The target is a peptidyl-prolyl cis-trans isomerase from Gilvibacter: MPKPLVFLFVLLLMGSCAQPEARRPVSQNSGSFVNASVSRNQELVAQQEAAIKAVIAKDTTATFTASENGFWYTKTVVDSTATYLPQFGDQLTFDYQIEDIYGNVIYPKQQISPRTYAMDQQELISGLRQGLKLMHQGESMILFLPSYTAFGYYGDDNKIGINYPLKVKVDLLSIDPQNKNESNN

The starting design is a 63-residue minibinder: DIERSRRKFLNKLNIIFVMFQRTGNKKEGLEELELAKKRFPESIVEEFKEDYEELLEYVKSSQ

Predicted starting complex, target first:
């Protein structure tokens, strides 16, 4: 009972079932941006947040506040008598230093300061932008920034790499109110 | 150049998405989207208009 062996035909059918989703564009379709970034970002930033919390937990000299914007902060110089906070369009002058979360300096203060900034009118990493809104003139703050409050996935095209969390020390030197949306003189 | 601006714009959208996903801060999400639209070249914003509007709708509709 010699029968022709057609076993190879069955194996070919198994191979063609292996790719059901070949024509799917990624970055152009509705919903693809959101779907493509979800799991990668969640895992990476959860690790950063855990590392920041661990560093903060070892610091017995300061109490850090978790902001609603995803960063941690503490004021190191406070003016308890001040009431004015930066408003839209105000001209700010500040000194700052950028470090990794372990305190190694990436950008020394003297290299990147003083910085002038028009509140909410110029690009700034969101953690620093939001941190400045919490400060009175003359105050100082330490910020711990997950990458989504800093330079994100691509970094700054210089010393800050992919998905890199930061420690920022900032001194708010002056606030000059730049009154475009109200009537005070 | 143009290619660097495209990468930076997509990076900004990704930053805003991750921030909103982690915090639920609608006010900050909308502010960052508005800033991104104003700060990047109009040709780049138009090229990624569907991604921008998808993210904007996601932020607006979430609680």

The binder's first helix lies along an aromatic stretch of the target running from Y148 to Y154. Its second helix faces a polar patch that includes target E123, R129 and Q130. All structures and verdicts here come from computation, not from measured affinities. Each trial alters the parent sequence, meaning the best design so far.

Trial 1 is N11S/Q21L/E28Q. Binder N11 hydrogen-bonds to the backbone of target F151, Y153 and Y154, Q21 grazes target V38, and E28 pairs with target R129. The variant is predicted to be strongly detrimental. L21 now rests on target V38, but Q28 has no salt bridge and S11 makes none of the backbone bonds. Serine may be too short to replace the amide, though its effect is not isolated.

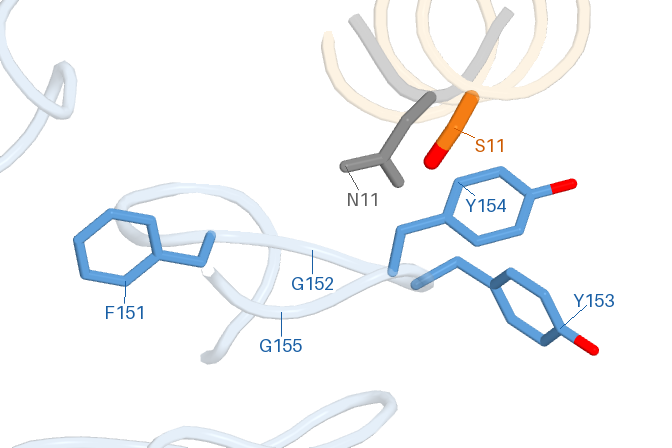
N11S beside target F151, Y153 and Y154, with the old side chain in gray, the new one in orange and target residues in blue. Only one of the repeated predictions is pictured each time, with dashes for its possible hydrogen bonds; only those that persist from model to model count as bonds in the text.

Trial 2, I15Q, replaces an isoleucine lying against target Y148, F151 and G152. The prediction is an improvement, and I15Q joins the parent sequence. Glutamine still touches target Y148 and G152 and adds hydrogen bonds to the backbone of Y148 and A150. Its amide probably satisfies polar groups that a hydrocarbon could only cover. Binder E32 also gains a bond to target Q130.

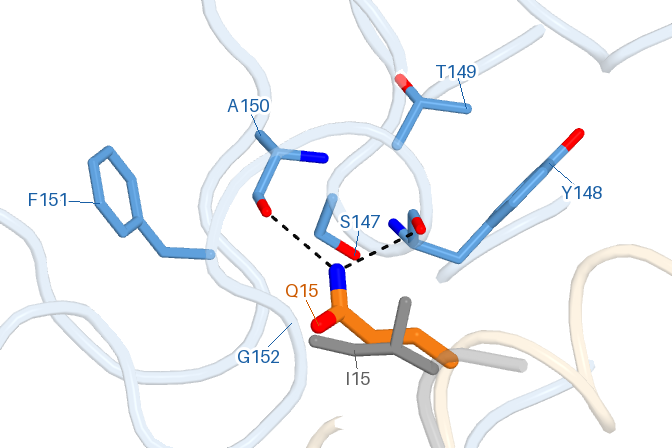
I15Q beside target Y148, A150, F151 and G152.

Trial 3 is N25G/E28H/E32K. Binder N25 hydrogen-bonds to target E68 and N69, and both glutamates pair with target R129. The modelled grip is much looser than before. The binder shifts, G25 and H28 hold no lasting contact, and K32 sits near target R129. Lost polar contacts and charge repulsion plausibly both contribute.

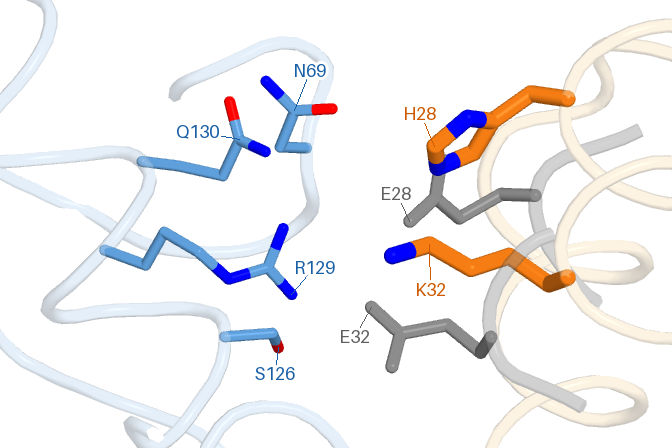
E32K and E28H beside target N69, R129 and Q130.

Trial 4 is L13V/R22Q/E54M. Binder L13 has no regular partner, R22 lies on target V45, A46 and Y148 while pairing with E49, and E54 touches target S30. The computed verdict is strongly detrimental. Q22 stays on target V45 and Y148 without the salt bridge, M54 disengages, and binder Q15, N25 and E32 lose contacts. The losses are too scattered to assign to one substitution.

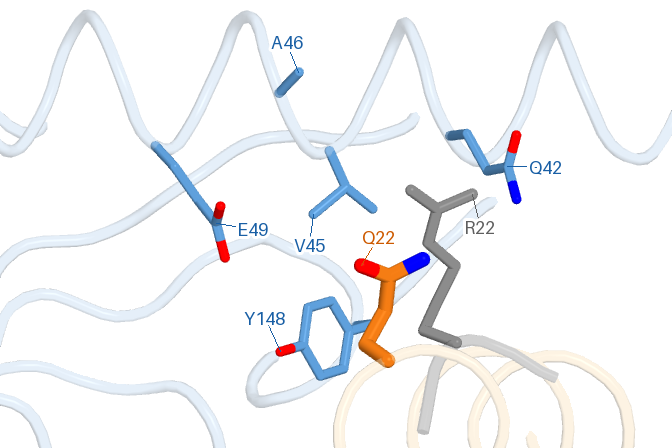
R22Q beside target V45, E49 and Y148.

Trial 5, N14D, changes a residue resting on target V38. This is a probable wash in the model, and the parent sequence stays. D14 only brushes target N41 and Y153, suggesting that the original contact contributes little.

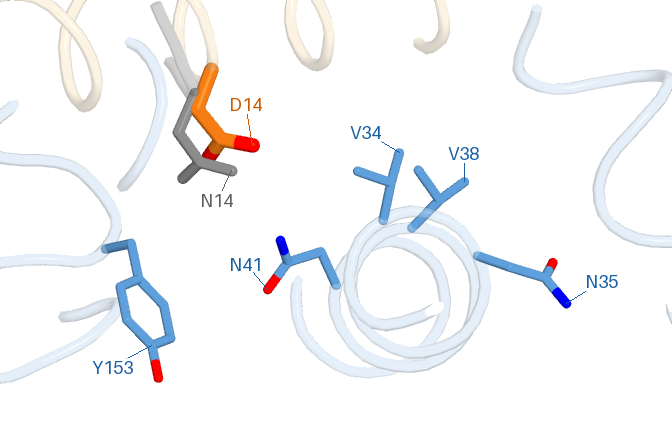
N14D beside target V38, N41 and Y153.

Trial 6 is N25D/L35M/D51S. Binder N25 bonds to target N69 and the E68 backbone, L35 grazes target D120 and R129, and D51 has no stable contact. The expected grip is far looser. In a shifted pose, M35 settles on target D120, S51 remains unengaged, and D25 loses the hydrogen bonds. Aspartate cannot donate to a backbone carbonyl as asparagine can, which may explain part of the decline.

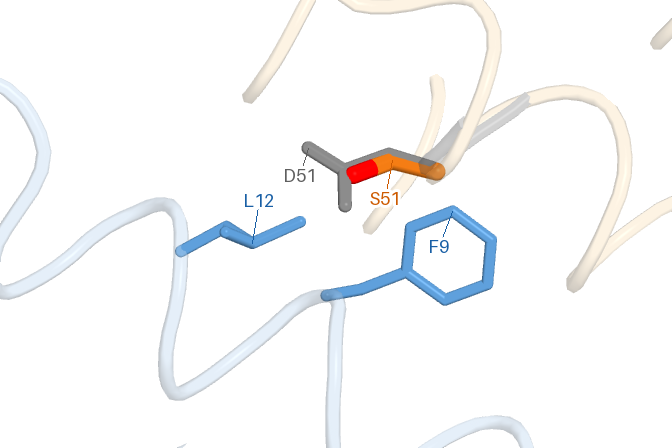
D51S with target F9 and L12, the old binder laid onto the new pose.

Trial 7 is R7H/N11M/K12N. Binder R7 and K12 form salt bridges with target D157 and E123 respectively, while N11 bonds to the target backbone. The variant is predicted to be highly detrimental. Both bridges disappear, and M11 lies against target Y153 and Y154 without hydrogen bonding. Nonpolar contact appears a poor exchange for this set of polar interactions.

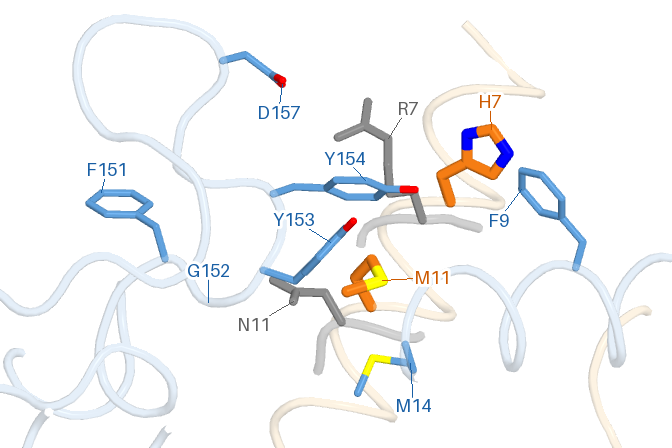
N11M and R7H beside target F151, Y153, Y154 and D157.

Trial 8, N11W/R22H/N25Y, changes the binder's partners for the target's F151–Y154 loop, E49 and N69 respectively. The prediction is a large impairment. The binder cannot be placed reliably, so no new contacts can be read. Crowding by the aromatic rings is only a conjecture.

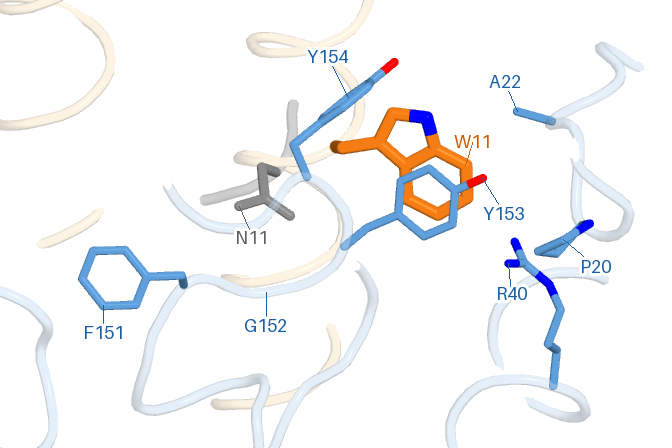
N11W with target F151, G152, Y153 and Y154.

Trial 9 is N11L/R22V/E50N. Binder N11 holds the same loop, R22 pairs with target E49, and E50 has no steady partner. The computed grip is much looser than before. L11 and V22 keep only packing contacts, the binder moves, and its R7 parts from target Y154 and D157. Leucine is close to asparagine in size, so the missing amide is one likely contributor.

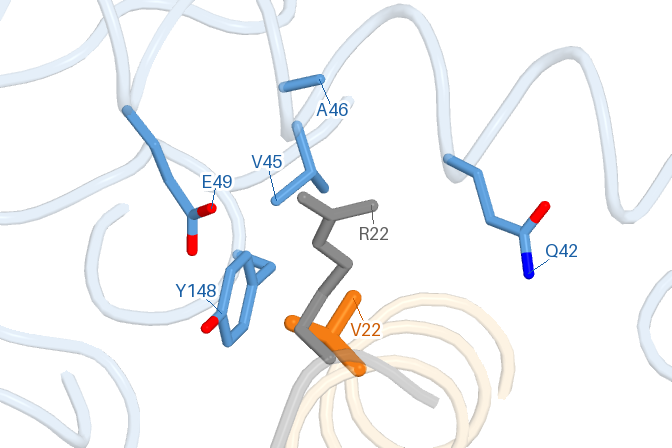
R22V beside target V45, E49 and Y148.

Trial 10, R39Q, replaces an arginine that bonds to the target D120 backbone, lies along Q122 and pairs with E123. The predicted effect is inconsequential, and the substitution is not kept. Q39 bonds to the backbone of target D120 and Q122, so the salt bridge appears replaceable.

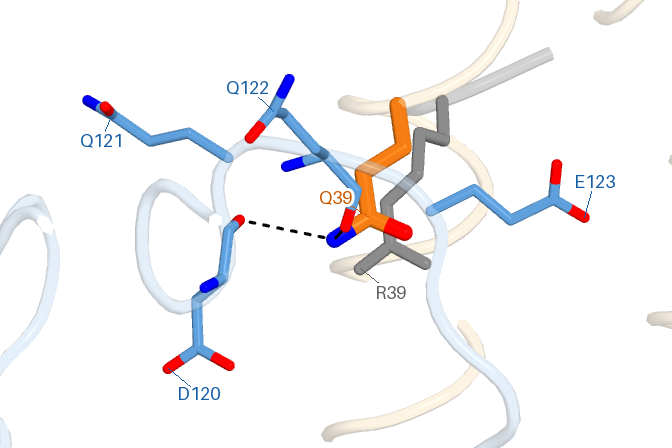
R39Q beside target D120, Q121, Q122 and E123.

Trial 11 is Q15H/E28K/F40Y. Binder Q15 bonds to the backbone of target Y148 and A150, E28 engages target N69, R129 and Q130, and F40 skims target E123. The model indicates a severe impairment. The pose changes, H15 trades the backbone bonds for a bond to target S126, and Y40 bonds to target E123. K28 retains only a glancing contact with target N69. The lost backbone bonds and the charge reversal are both plausible causes.

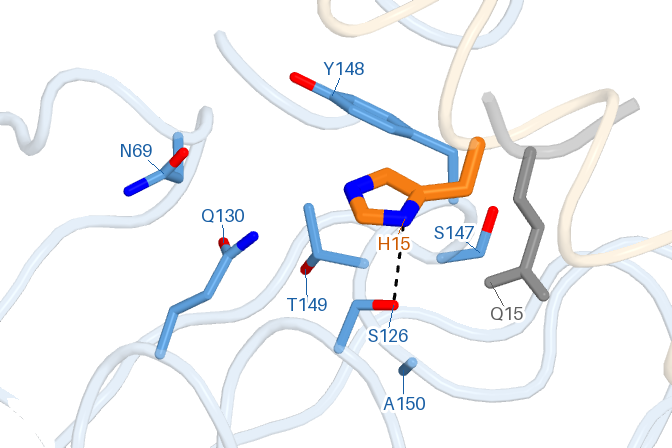
Q15H beside target S126, Y148, T149 and A150.

Trial 12, R22Q/E28Q/R39L, replaces residues that form salt bridges with target E49, R129 and E123 respectively. The predicted grip is tighter than before, and all three substitutions enter the parent sequence. Q22 stays against target V45 and Y148, Q28 hydrogen-bonds to target N69, and L39 lies along target Q121, Q122 and E123. Packing and neutral hydrogen bonding seem sufficient here, although no one substitution can take the credit. E28Q and R22Q also appear in trials 1 and 4, so those declines may reflect the accompanying substitutions or the different context.

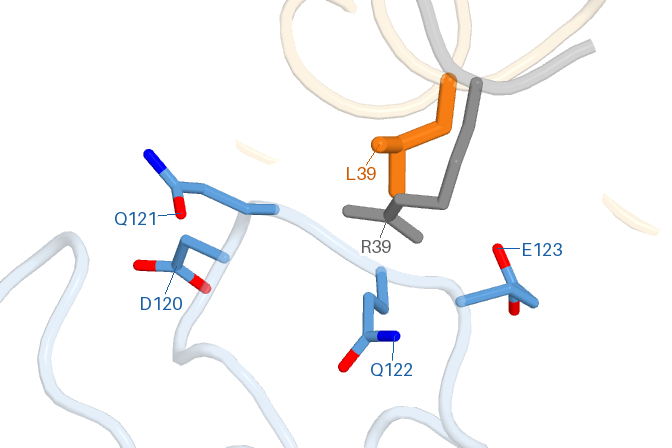
R39L beside target D120, Q121, Q122 and E123.

Trial 13, N11M, changes only the asparagine bonded to the backbone of target F151, Y153 and Y154. The computed verdict is detrimental. Methionine touches both tyrosines but makes none of those bonds, and the binder shifts. This single substitution supports the inference that the amide anchors the first helix, in keeping with every other replacement tried there.

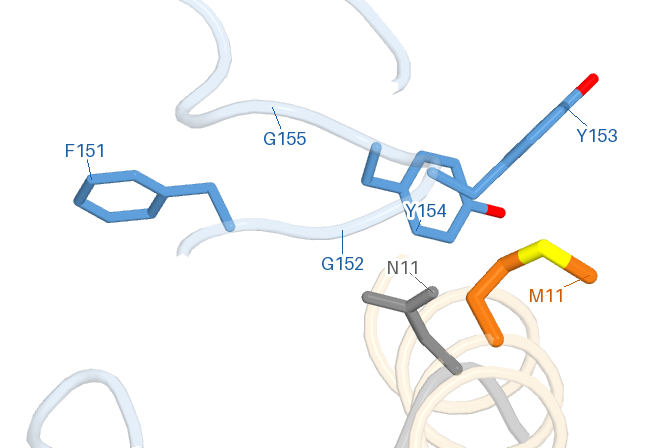
N11M beside target F151, Y153 and Y154.

Trial 14 is F17L/V18E/F40I. Binder F17 rests on target V34 and V38, V18 rests on target Y148, and F40 grazes target E123. The prediction is a probable wash, leaving the parent sequence unchanged. L17 loses contact, E18 and I40 touch what their predecessors did, and Q15 gains a bond to the target S147 backbone. These positions appear tolerant, although opposing effects could cancel.

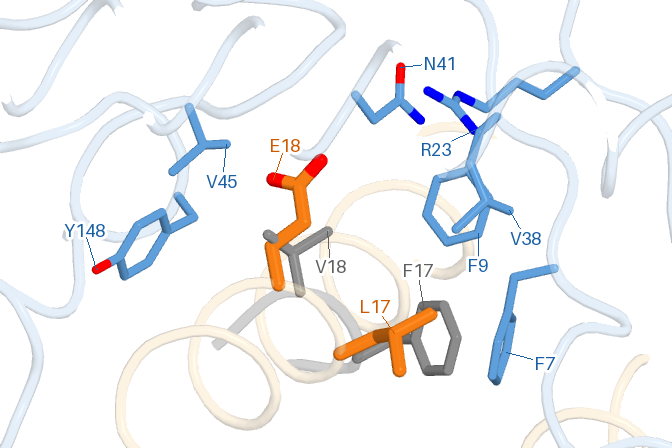
F17L and V18E with target V38, N41, V45 and Y148.

Trial 15 is F17L/M19I/T23G. Binder F17 meets target V34 and V38, M19 meets target Y148, and T23 meets target N69. The modelled grip is far looser. L17 and I19 keep some packing, but the pose shifts and binder positions 23, 25 and 28 all lose contacts with target N69. Since F17L is tolerated in trial 14, suspicion falls on the other two substitutions. Glycine removes a side chain, and both it and isoleucine may suit the helix less well.

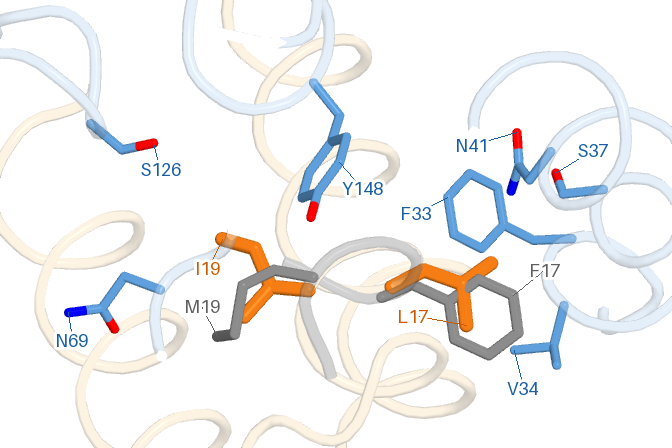
F17L and M19I with target V34, N69 and Y148.

Trial 16 is R7V/E32M/F48Y. Binder R7 lies on target Y154 and pairs with D157, E32 engages target R129 and Q130, and F48 has no lasting contact. The variant is predicted to be detrimental. V7 keeps only target Y154, M32 skims target S126 and R129, and Y48 stays unengaged. The lost salt bridges are the likely cost, though their shares cannot be separated.

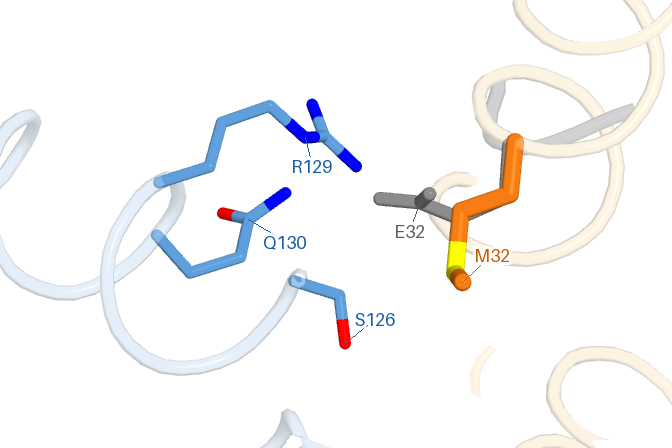
E32M beside target S126, R129 and Q130.

The best design overall carries I15Q/R22Q/E28Q/R39L and is predicted to be far better than the start, with a confidently modelled interface: DIERSRRKFLNKLNQIFVMFQQTGNKKQGLEELELAKKLFPESIVEEFKEDYEELLEYVKSSQ

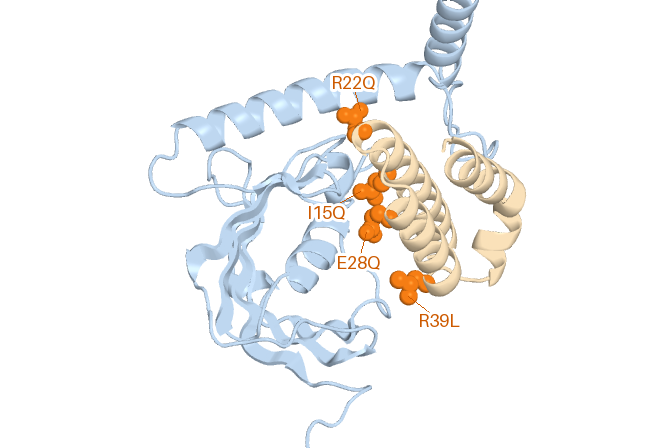
The whole final complex, with the target in pale blue, the binder in pale orange and side chains that differ from the start as orange spheres.

The predictions favor a binder that offers side-chain amides to the target backbone between Y148 and Y154. Asparagine at binder position 11 and glutamine at 15 have the clearest support, each from a single substitution. Nearby, binder V18, M19 and Q22 cover target Y148, while binder T23, N25 and Q28 gather around target N69.

On the weaker evidence of combined substitutions, the predictions also favor basic residues at binder positions 7 and 12, facing target D157 and E123, and glutamate at 32, facing target R129. Other salt bridges appear dispensable, since glutamines at binder positions 22 and 28 with leucine at 39 together outperform the charged originals. Binder positions 14, 17, 18 and 40 show some latitude. The changes to avoid are replacing the amide at 11 and, less certainly, placing lysine at 28 or 32, histidine at 15, or side chains at 23 and 25 that give up contact with target N69.